# A nanobody against an Acrocarpospora antibiotic biosynthesis monooxygenase

The starting design is a 117-residue nanobody that sits across helices, a strand and a connecting loop of its target, an antibiotic biosynthesis monooxygenase from Acrocarpospora. No binder here has been made or tested, so all structures and binding effects are predictions.

Target: MPNIGLIARIEAKPEYAEQVAKLLRDAVALAHEEDFTVHWYAFRESETTFGLFDTFNNEDGRTSHMEGKIARALLGAADTMLAEPPDIRPVDLLGTK

Starting design: EVQLVESGGGLVQTGGSLRLSCTASGSLFSFRLIGWYRQVPGTQYELVAGIVNGRFLIYEDSVKGRFTISRDNAKNTLYLQMNSLKPEDTGMYYCAGWGRGSSTRSWGQGTQVTVSS

Predicted complex (target, then binder):
Amino acid sequence: MPNIGLIARIEAKPEYAEQVAKLLRDAVALAHEEDFTVHWYAFRESETTFGLFDTFNNEDGRTSHMEGKIARALLGAADTMLAEPPDIRPVDLLGTK
Amino acid sequence: EVQLVESGGGLVQTGGSLRLSCTASGSLFSFRLIGWYRQVPGTQYELVAGIVNGRFLIYEDSVKGRFTISRDNAKNTLYLQMNSLKPEDTGMYYCAGWGRGSSTRSWGQGTQVTVSS
Repeated sequence: MPNIGLIARIEAKPEYAEQVAKLLRDAVALAHEEDFTVHWYAFRESETTFGLFDTFNNEDGRTSHMEGKIARALLGAADTMLAEPPDIRPVDLLGTK
Repeated sequence: EVQLVESGGGLVQTGGSLRLSCTASGSLFSFRLIGWYRQVPGTQYELVAGIVNGRFLIYEDSVKGRFTISRDNAKNTLYLQMNSLKPEDTGMYYCAGWGRGSSTRSWGQGTQVTVSS
């Protein structure tokens, strides 16, 4: 059972909202390559606001995810496509179903 | 707006080391993303190493294991320790920070790193 996670808020520039959506949809394949990432959810809150929620068994897994292809792709695109820097925060899981 | 000033660049032989410094006029903690970018002439800036949310260290693949980003909060200074330098590391290196609620990054003026054979 995972016990820690990451939550991210991603605000796209309006003209890049669909490209951000595509980047996140395409990242599902990369998430499947990450053995250290237990759960990975990408979601859209509104036309321009997106999020990620990821879970890990330990700190090493969380660090490995941040060094992975998904994080690099997001940070590499941020300059062009995002209206503000991504907000990426560590969390402790208090419960899961 | 926080001002960023880089120093520490120079000419060094392959295999050598350099330590870049970036001093901020305000708190480095005001930046959600702070890091070192480099530009090879005719190319876009690329993030070489960064600190995300004051916690997560990110490195470009070609520098991982050779470069170390760090900061000294008391001095408001960001560092890049560059070891095992290669000619392909040659470029203009910039310190840049991107803060919450800002549509733009704050850039330093750059410091040249030249790695000779």

Numbering runs sequentially along each chain and follows no antibody scheme. In the binder's CDR1, Arg32 forms a salt bridge with the target's Glu84 and a hydrogen bond to the backbone of Pro85. In CDR2, Val52, Phe56 and Ile58 cover a hydrophobic patch that includes the target's Met66, Leu75, Ile88 and Pro90, while Asn53 bonds to the Ile88 backbone and Arg55 pairs with Glu59. In CDR3, Trp98 lies against the target's loop around Pro85, and Arg105 pairs with Asp79. The framework adds salt bridges from Asp61 and Lys64 to the target's Arg72 and Glu67.

## The CDR1 edge and the helical face

Leu28 to Ile in the binder is expected to leave affinity for the target intact. Neither side chain makes lasting contact from this CDR1 position, so moving the branch point probably changes little. Leu28 stays.

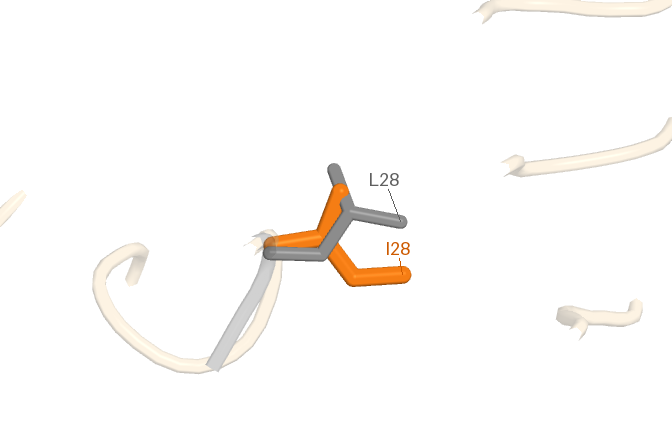
Leu28 to Ile, with no target residue near enough to draw; close-ups show old side chains in gray, new ones in orange and target residues in blue. Here and below, any dashes link polar atoms that lie close in one sampled model; some don't hold up in repeat predictions, and the text doesn't count them.

With Ile58 to Asn in place, the binder is predicted to outbind the starting design. Isoleucine offers only nonpolar contact, with the target's Met66 and Leu75. Asparagine still touches Leu75, and its amide hydrogen-bonds to the Met66 backbone and to Arg72. Satisfying these polar groups may outweigh the salt bridges lost at the binder's Arg32 and Asp61. This mutant becomes the best design so far.

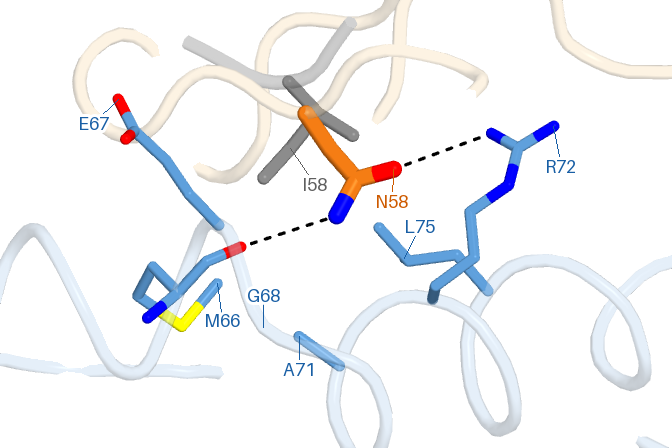
Ile58 to Asn beside the target's Met66, Gly68, Arg72 and Leu75.

## CDR3 and CDR2 along the target's loop and helices

Carrying Arg105 to Trp, the modelled complex appears less stable than that of the best design so far. The indole touches the target's Ala78 and hydrogen-bonds to Asp79, but the salt bridge with Asp79 is gone. In this setting the new contacts seem not to repay that loss, and Arg105 stays.

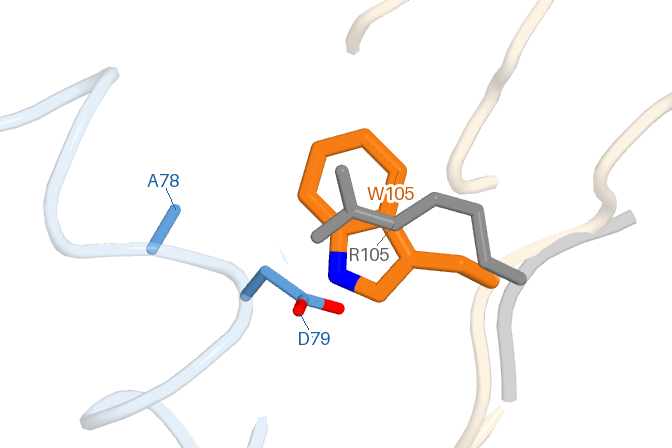
Arg105 to Trp beside the target's Ala78 and Asp79.

With Arg100 to Trp installed, the mutant is predicted to prove an inferior binder. This CDR3 arginine only grazes the target's Pro85, and tryptophan finds no lasting partner. The binder's Arg32 and Asn53 also lose contact with the target's Pro86 and Ile88, suggesting an indirect effect. The replacement is dropped.

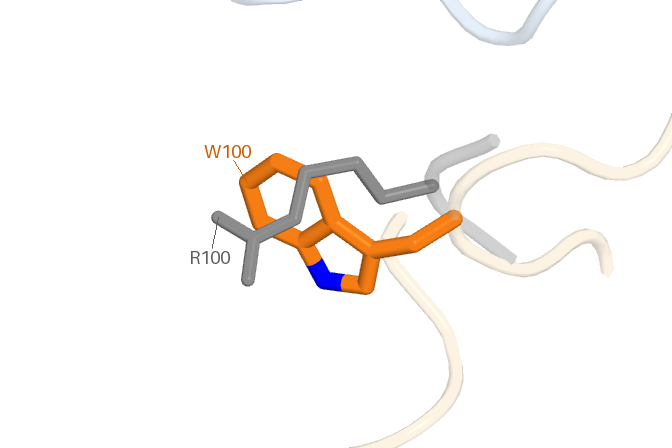
Arg100 to Trp, with no target residue near enough to draw.

Phe56 to Leu, Leu57 to Val and Tyr59 to Gln together likely make a far looser binder, as modelled, and are set aside. No reliable placement on the target emerges. Of these CDR2 residues, Phe56 has most to lose, since its ring meets the target's Leu6, Arg62, Met66 and Pro90 while the others only brush the surface. That makes it a suspect, but this mutant cannot separate the replacements.

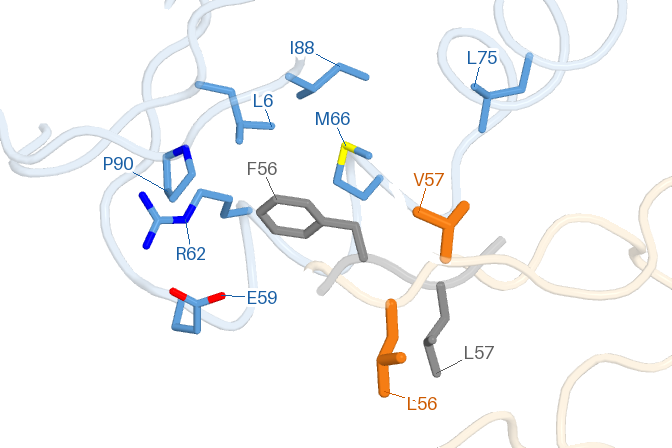
Phe56 to Leu and Leu57 to Val near the target's Leu6, Arg62, Met66 and Pro90.

Leu57 to Thr, Ser103 to Lys and Arg105 to Trp together are expected to raise affinity greatly. Thr57, like leucine, skims the target's Met66 and Glu67, and Lys103 makes no lasting contact. Trp105 gives up the salt bridge but now spans the target's Ala78, Asp79 and Pro85. The binder's Arg32 regains its salt bridge with Glu84, and Asn58 adds a bond to the target's Gly68 backbone. Since Trp105 alone was unfavorable, its value seems to depend on its surroundings. All three replacements are carried forward.

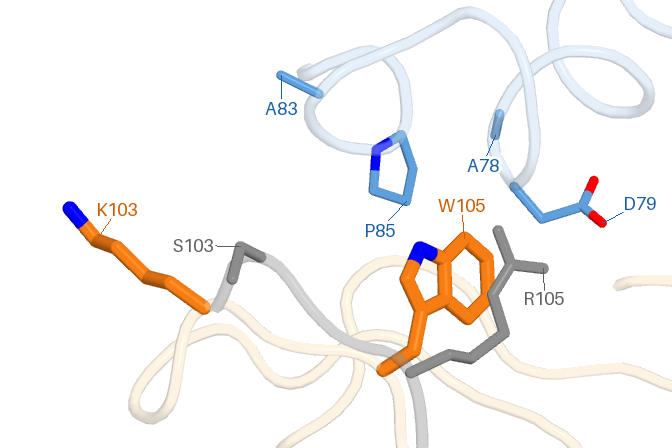
Arg105 to Trp and Ser103 to Lys near the target's Ala78, Asp79, Ala83 and Pro85.

## The hydrophobic patch and its surroundings

With Leu28 to Ile, Val52 to Leu and Thr104 to Gln in place, the binder is predicted to match the best design so far. Only position 52 touches the target, where valine meets Met66 and Leu75 and leucine meets Leu75 and Ile88. Trading one hydrophobic neighbor for another looks roughly even, and none of the replacements is kept.

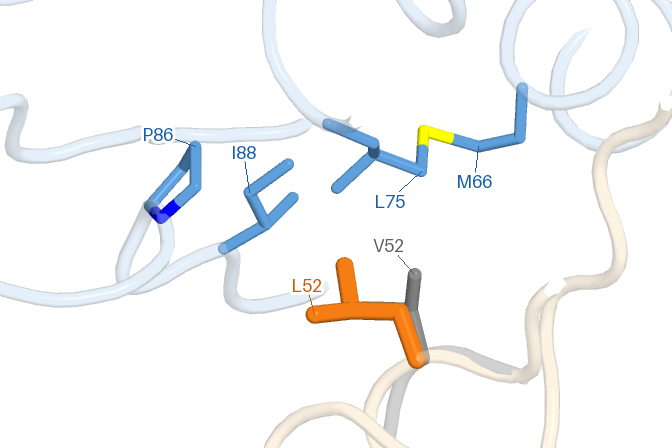
Val52 to Leu among the target's Met66, Leu75, Pro86 and Ile88.

Carrying Val52 to Ile, Tyr59 to Phe and Trp105 to Asp, the modelled complex appears far less stable, and the mutant is discarded. Its position on the target is too uncertain to read new contacts. Aspartate would remove the ring and put a negative charge near the target's Asp79, a plausible cause, though the two CDR2 replacements may contribute.

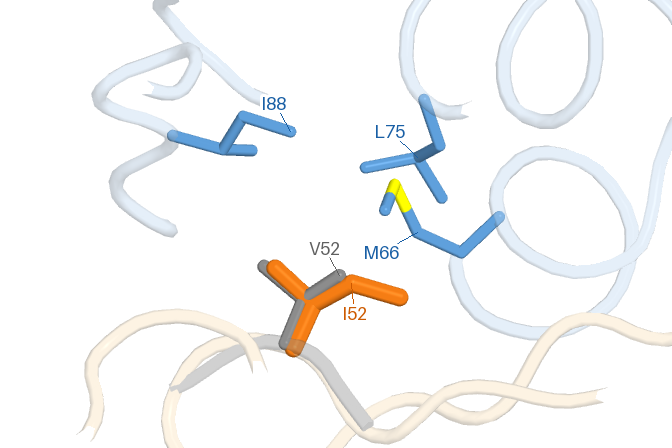
Val52 to Ile among the target's Met66, Leu75 and Ile88.

With Arg55 to Gln, Asn58 to Ile, Gly99 to Arg and Trp105 to Arg installed, the binder is predicted to prove markedly inferior. Gln55 loses the salt bridge with the target's Glu59, and Ile58 loses the backbone bonds to Met66 and Gly68. Arg99 merely grazes the target's Pro85, while Arg105 pairs with Asp79 but leaves Ala78 and Pro85. With so much changed, no single loss can be blamed, and nothing is kept.

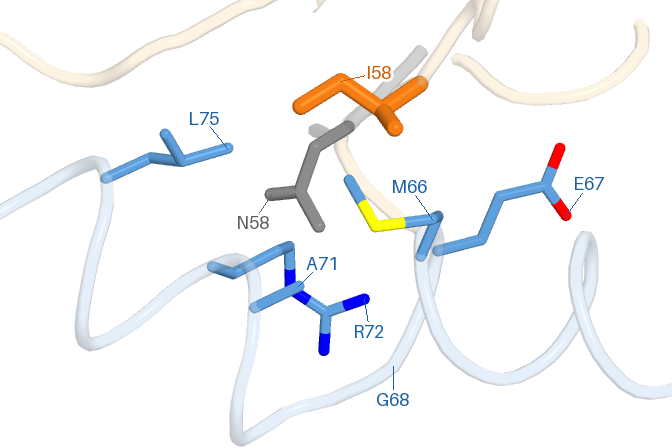
Asn58 to Ile beside the target's Met66, Glu67, Gly68 and Arg72.

Phe29 to Ser, Val52 to Leu, Gly54 to Asn and Gly99 to Asn likely make a tighter binder, as computed. Leu52 again trades the target's Met66 for Ile88 while keeping Leu75. The other positions have no lasting contact before or after, and the binder's Tyr59 loses a backbone bond to the target's Arg72. The contacts do not explain the gain, especially as Leu52 already appeared in a neutral mutant. All four replacements enter the best design so far.

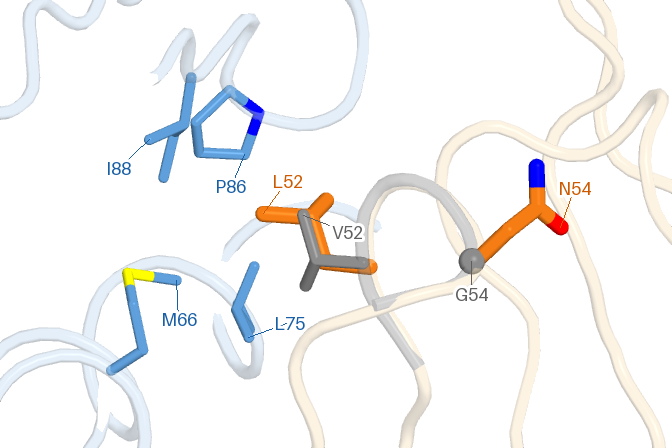
Val52 to Leu and Gly54 to Asn near the target's Met66, Leu75, Pro86 and Ile88.

## Around the target's Glu84 and Pro85, and across to Glu67

Arg32 to Trp in the binder is expected to lower affinity sharply. Arginine pairs with the target's Glu84, bonds to the Pro85 backbone and lies along Pro85 and Asp87. Tryptophan keeps the Asp87 contact and bonds to the Pro86 backbone instead, but it cannot form a salt bridge. This acidic stretch seems to favor a long, positive side chain, and Arg32 stays.

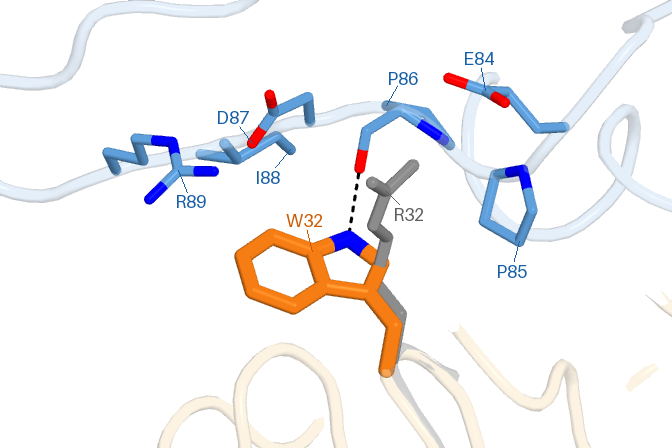
Arg32 to Trp along the target's Glu84, Pro85, Pro86 and Asp87.

With Thr57 to Ile in place, the binder is predicted to match the best design so far. Both side chains only brush the target's Met66 and Glu67, so the hydroxyl seems dispensable. A new contact between the binder's Trp107 and the target's Asp79 brings no evident benefit, and Thr57 stays.

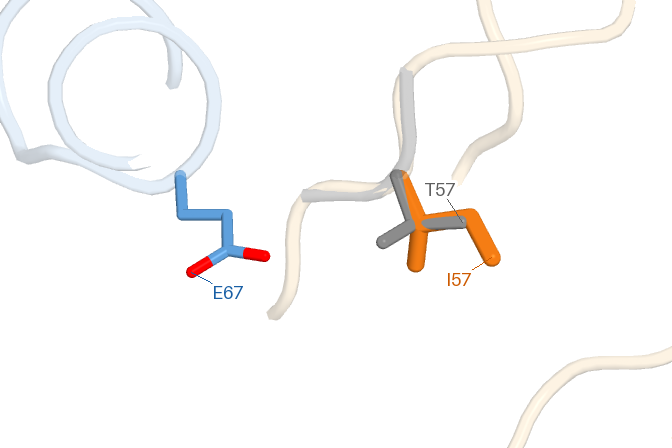
Thr57 to Ile beside the target's Glu67.

Carrying Arg32 to Tyr, Leu52 to Tyr, Asn53 to Tyr and Trp98 to Phe, the modelled complex appears much less stable. No dependable binding position is found. The replacements remove the charge facing the target's Glu84 and the amide by the Ile88 backbone, add bulk at Leu75 and shrink the ring on Pro85. Any of these could matter, and all are dropped.

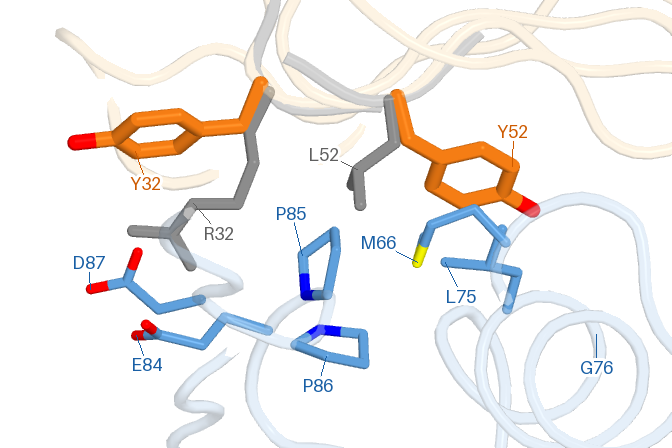
Arg32 to Tyr and Leu52 to Tyr, laid onto the earlier design's pose, near the target's Met66, Leu75, Glu84 and Pro85.

With Trp105 to Arg installed, the mutant is predicted to prove a far inferior binder. Arginine restores the salt bridge with the target's Asp79 but leaves Ala78 and Pro85, and the binder's Asn58 loses its bond to the Gly68 backbone. This reverses the earlier preference for arginine. Tryptophan may pay off only when seated to reach Pro85, as it is here, and it stays.

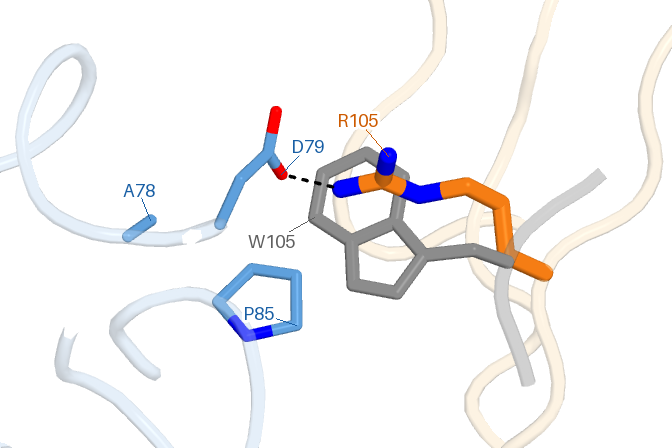
Trp105 to Arg beside the target's Ala78, Asp79 and Pro85.

## CDR2 against the target's Met66 and Arg72

Phe56 to Leu likely makes a much looser binder, as modelled. The ring spans the target's Met66 and Pro90, whereas leucine reaches only Met66. The binder's Arg55, Asn58 and Trp105 also lose their links to the target's Glu59, Gly68 and Pro85. The broad aromatic face may therefore help seat the whole interface, and Phe56 stays.

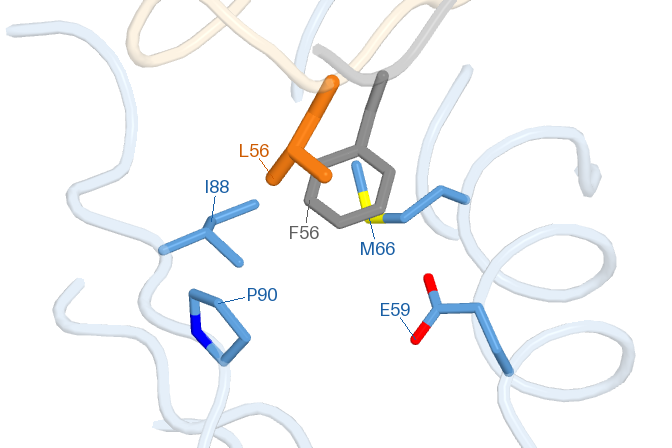
Phe56 to Leu among the target's Glu59, Met66, Ile88 and Pro90.

Thr57 to Val in the binder is expected to leave affinity intact. Valine has threonine's shape and skims the same target residues, Met66 and Glu67. The binder's Tyr59 recovers its backbone bond to the target's Arg72 without evident gain, so Thr57 stays.

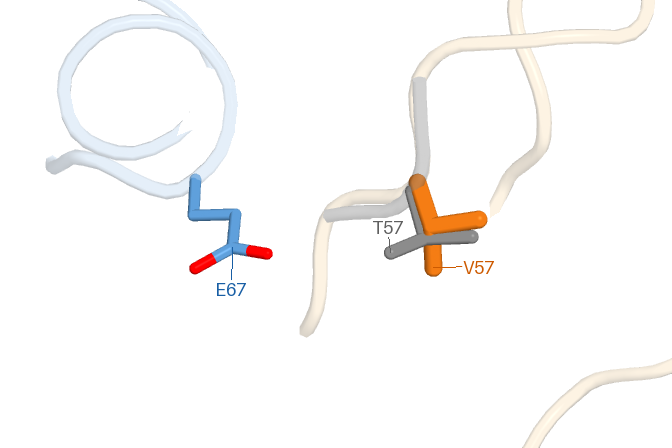
Thr57 to Val beside the target's Glu67.

With Asn58 to Ile in place, the binder is predicted to fall far short of the best design so far. Isoleucine keeps contact with the target's Arg72 and Leu75 but cannot hydrogen-bond to the backbone of Met66 and Gly68. Nonpolar contact alone seems insufficient here, and Asn58 stays.

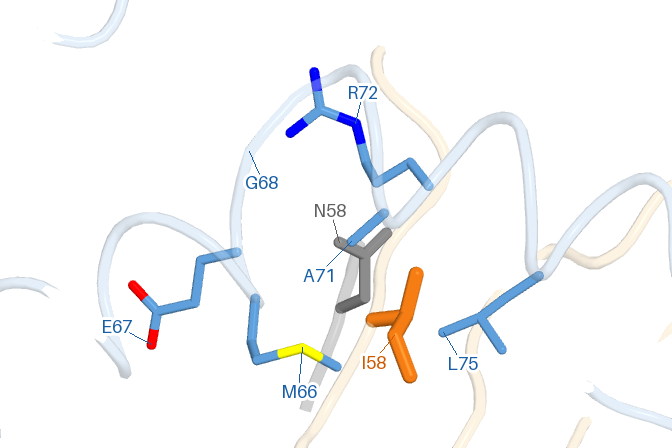
Asn58 to Ile beside the target's Met66, Gly68, Arg72 and Leu75.

Carrying Asn58 to Asp, the modelled complex appears about as stable as that of the best design so far. Aspartate also loses the backbone bonds, but it forms a salt bridge with the target's Arg72 while still touching Leu75. One polar interaction apparently substitutes for another. With no clear gain, Asn58 stays.

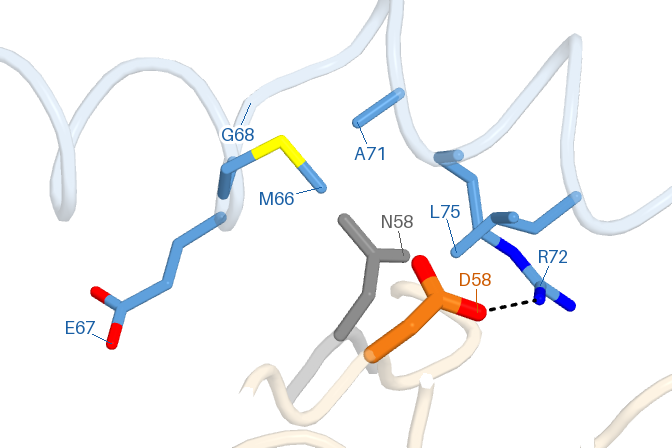
Asn58 to Asp beside the target's Met66, Gly68, Arg72 and Leu75.

With Arg32 to Val, Thr57 to Val, Asn58 to Gly and Trp105 to Phe installed, the binder is predicted to prove greatly inferior. Val32 keeps only a contact with the target's Pro85, Gly58 has no lasting partner, and Phe105 meets Ala78 and Asp79 but misses Pro85. The binder's Arg55 also parts from the target's Glu59. Val57 was neutral alone, so the cost probably lies among the other replacements. None is kept.

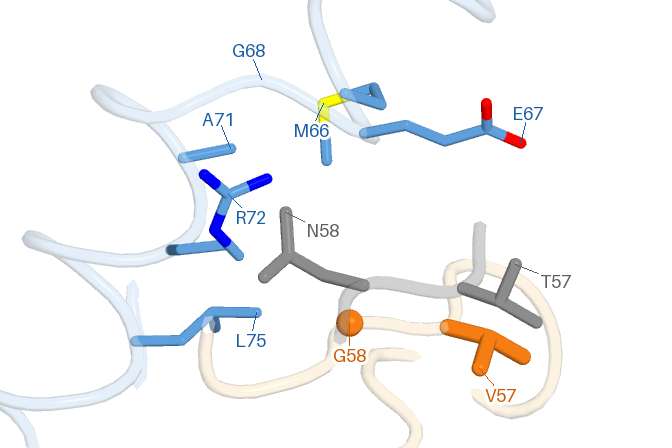
Asn58 to Gly and Thr57 to Val near the target's Met66, Glu67, Gly68 and Arg72.

## What this target wants from a binder

The best design overall carries Phe29 to Ser, Val52 to Leu, Gly54 to Asn, Leu57 to Thr, Ile58 to Asn, Gly99 to Asn, Ser103 to Lys and Arg105 to Trp. It is predicted to bind far better than the starting design, and its interface is modelled with confidence.

Final design: EVQLVESGGGLVQTGGSLRLSCTASGSLSSFRLIGWYRQVPGTQYELVAGILNNRFTNYEDSVKGRFTISRDNAKNTLYLQMNSLKPEDTGMYYCAGWNRGSKTWSWGQGTQVTVSS

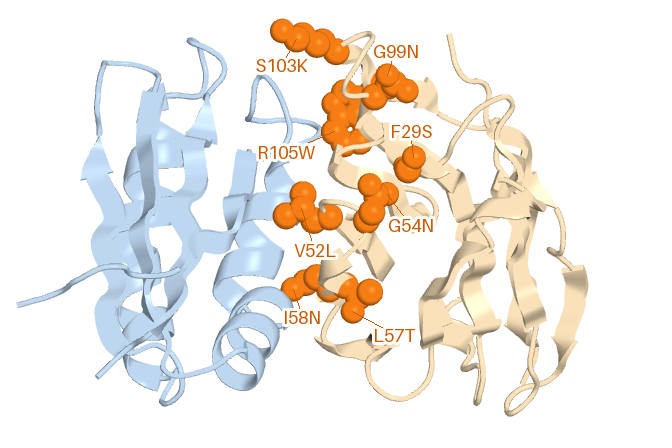
The whole final complex, with the target in pale blue, the binder in pale orange and side chains that differ from the start as orange spheres.

The predictions favor four anchors in the binder. Position 32 suits arginine, facing the target's Glu84 and Pro85 backbone. Position 56 suits phenylalanine, broad enough to span the target's Met66 and Pro90. Position 58 suits a small polar side chain, either asparagine for the target's Met66 and Gly68 backbone or aspartate for Arg72. Position 105 suits tryptophan, provided the surrounding design lets it cover the target's Pro85 as well as Ala78 and Asp79.

The binder's Leu52, Asn53, Arg55 and Trp98 support these anchors, though none was changed alone. Position 57 accepts threonine, valine or isoleucine. The predictions argue against tryptophan at 32 or 100, leucine at 56 and isoleucine at 58, and against judging any replacement apart from the design that carries it.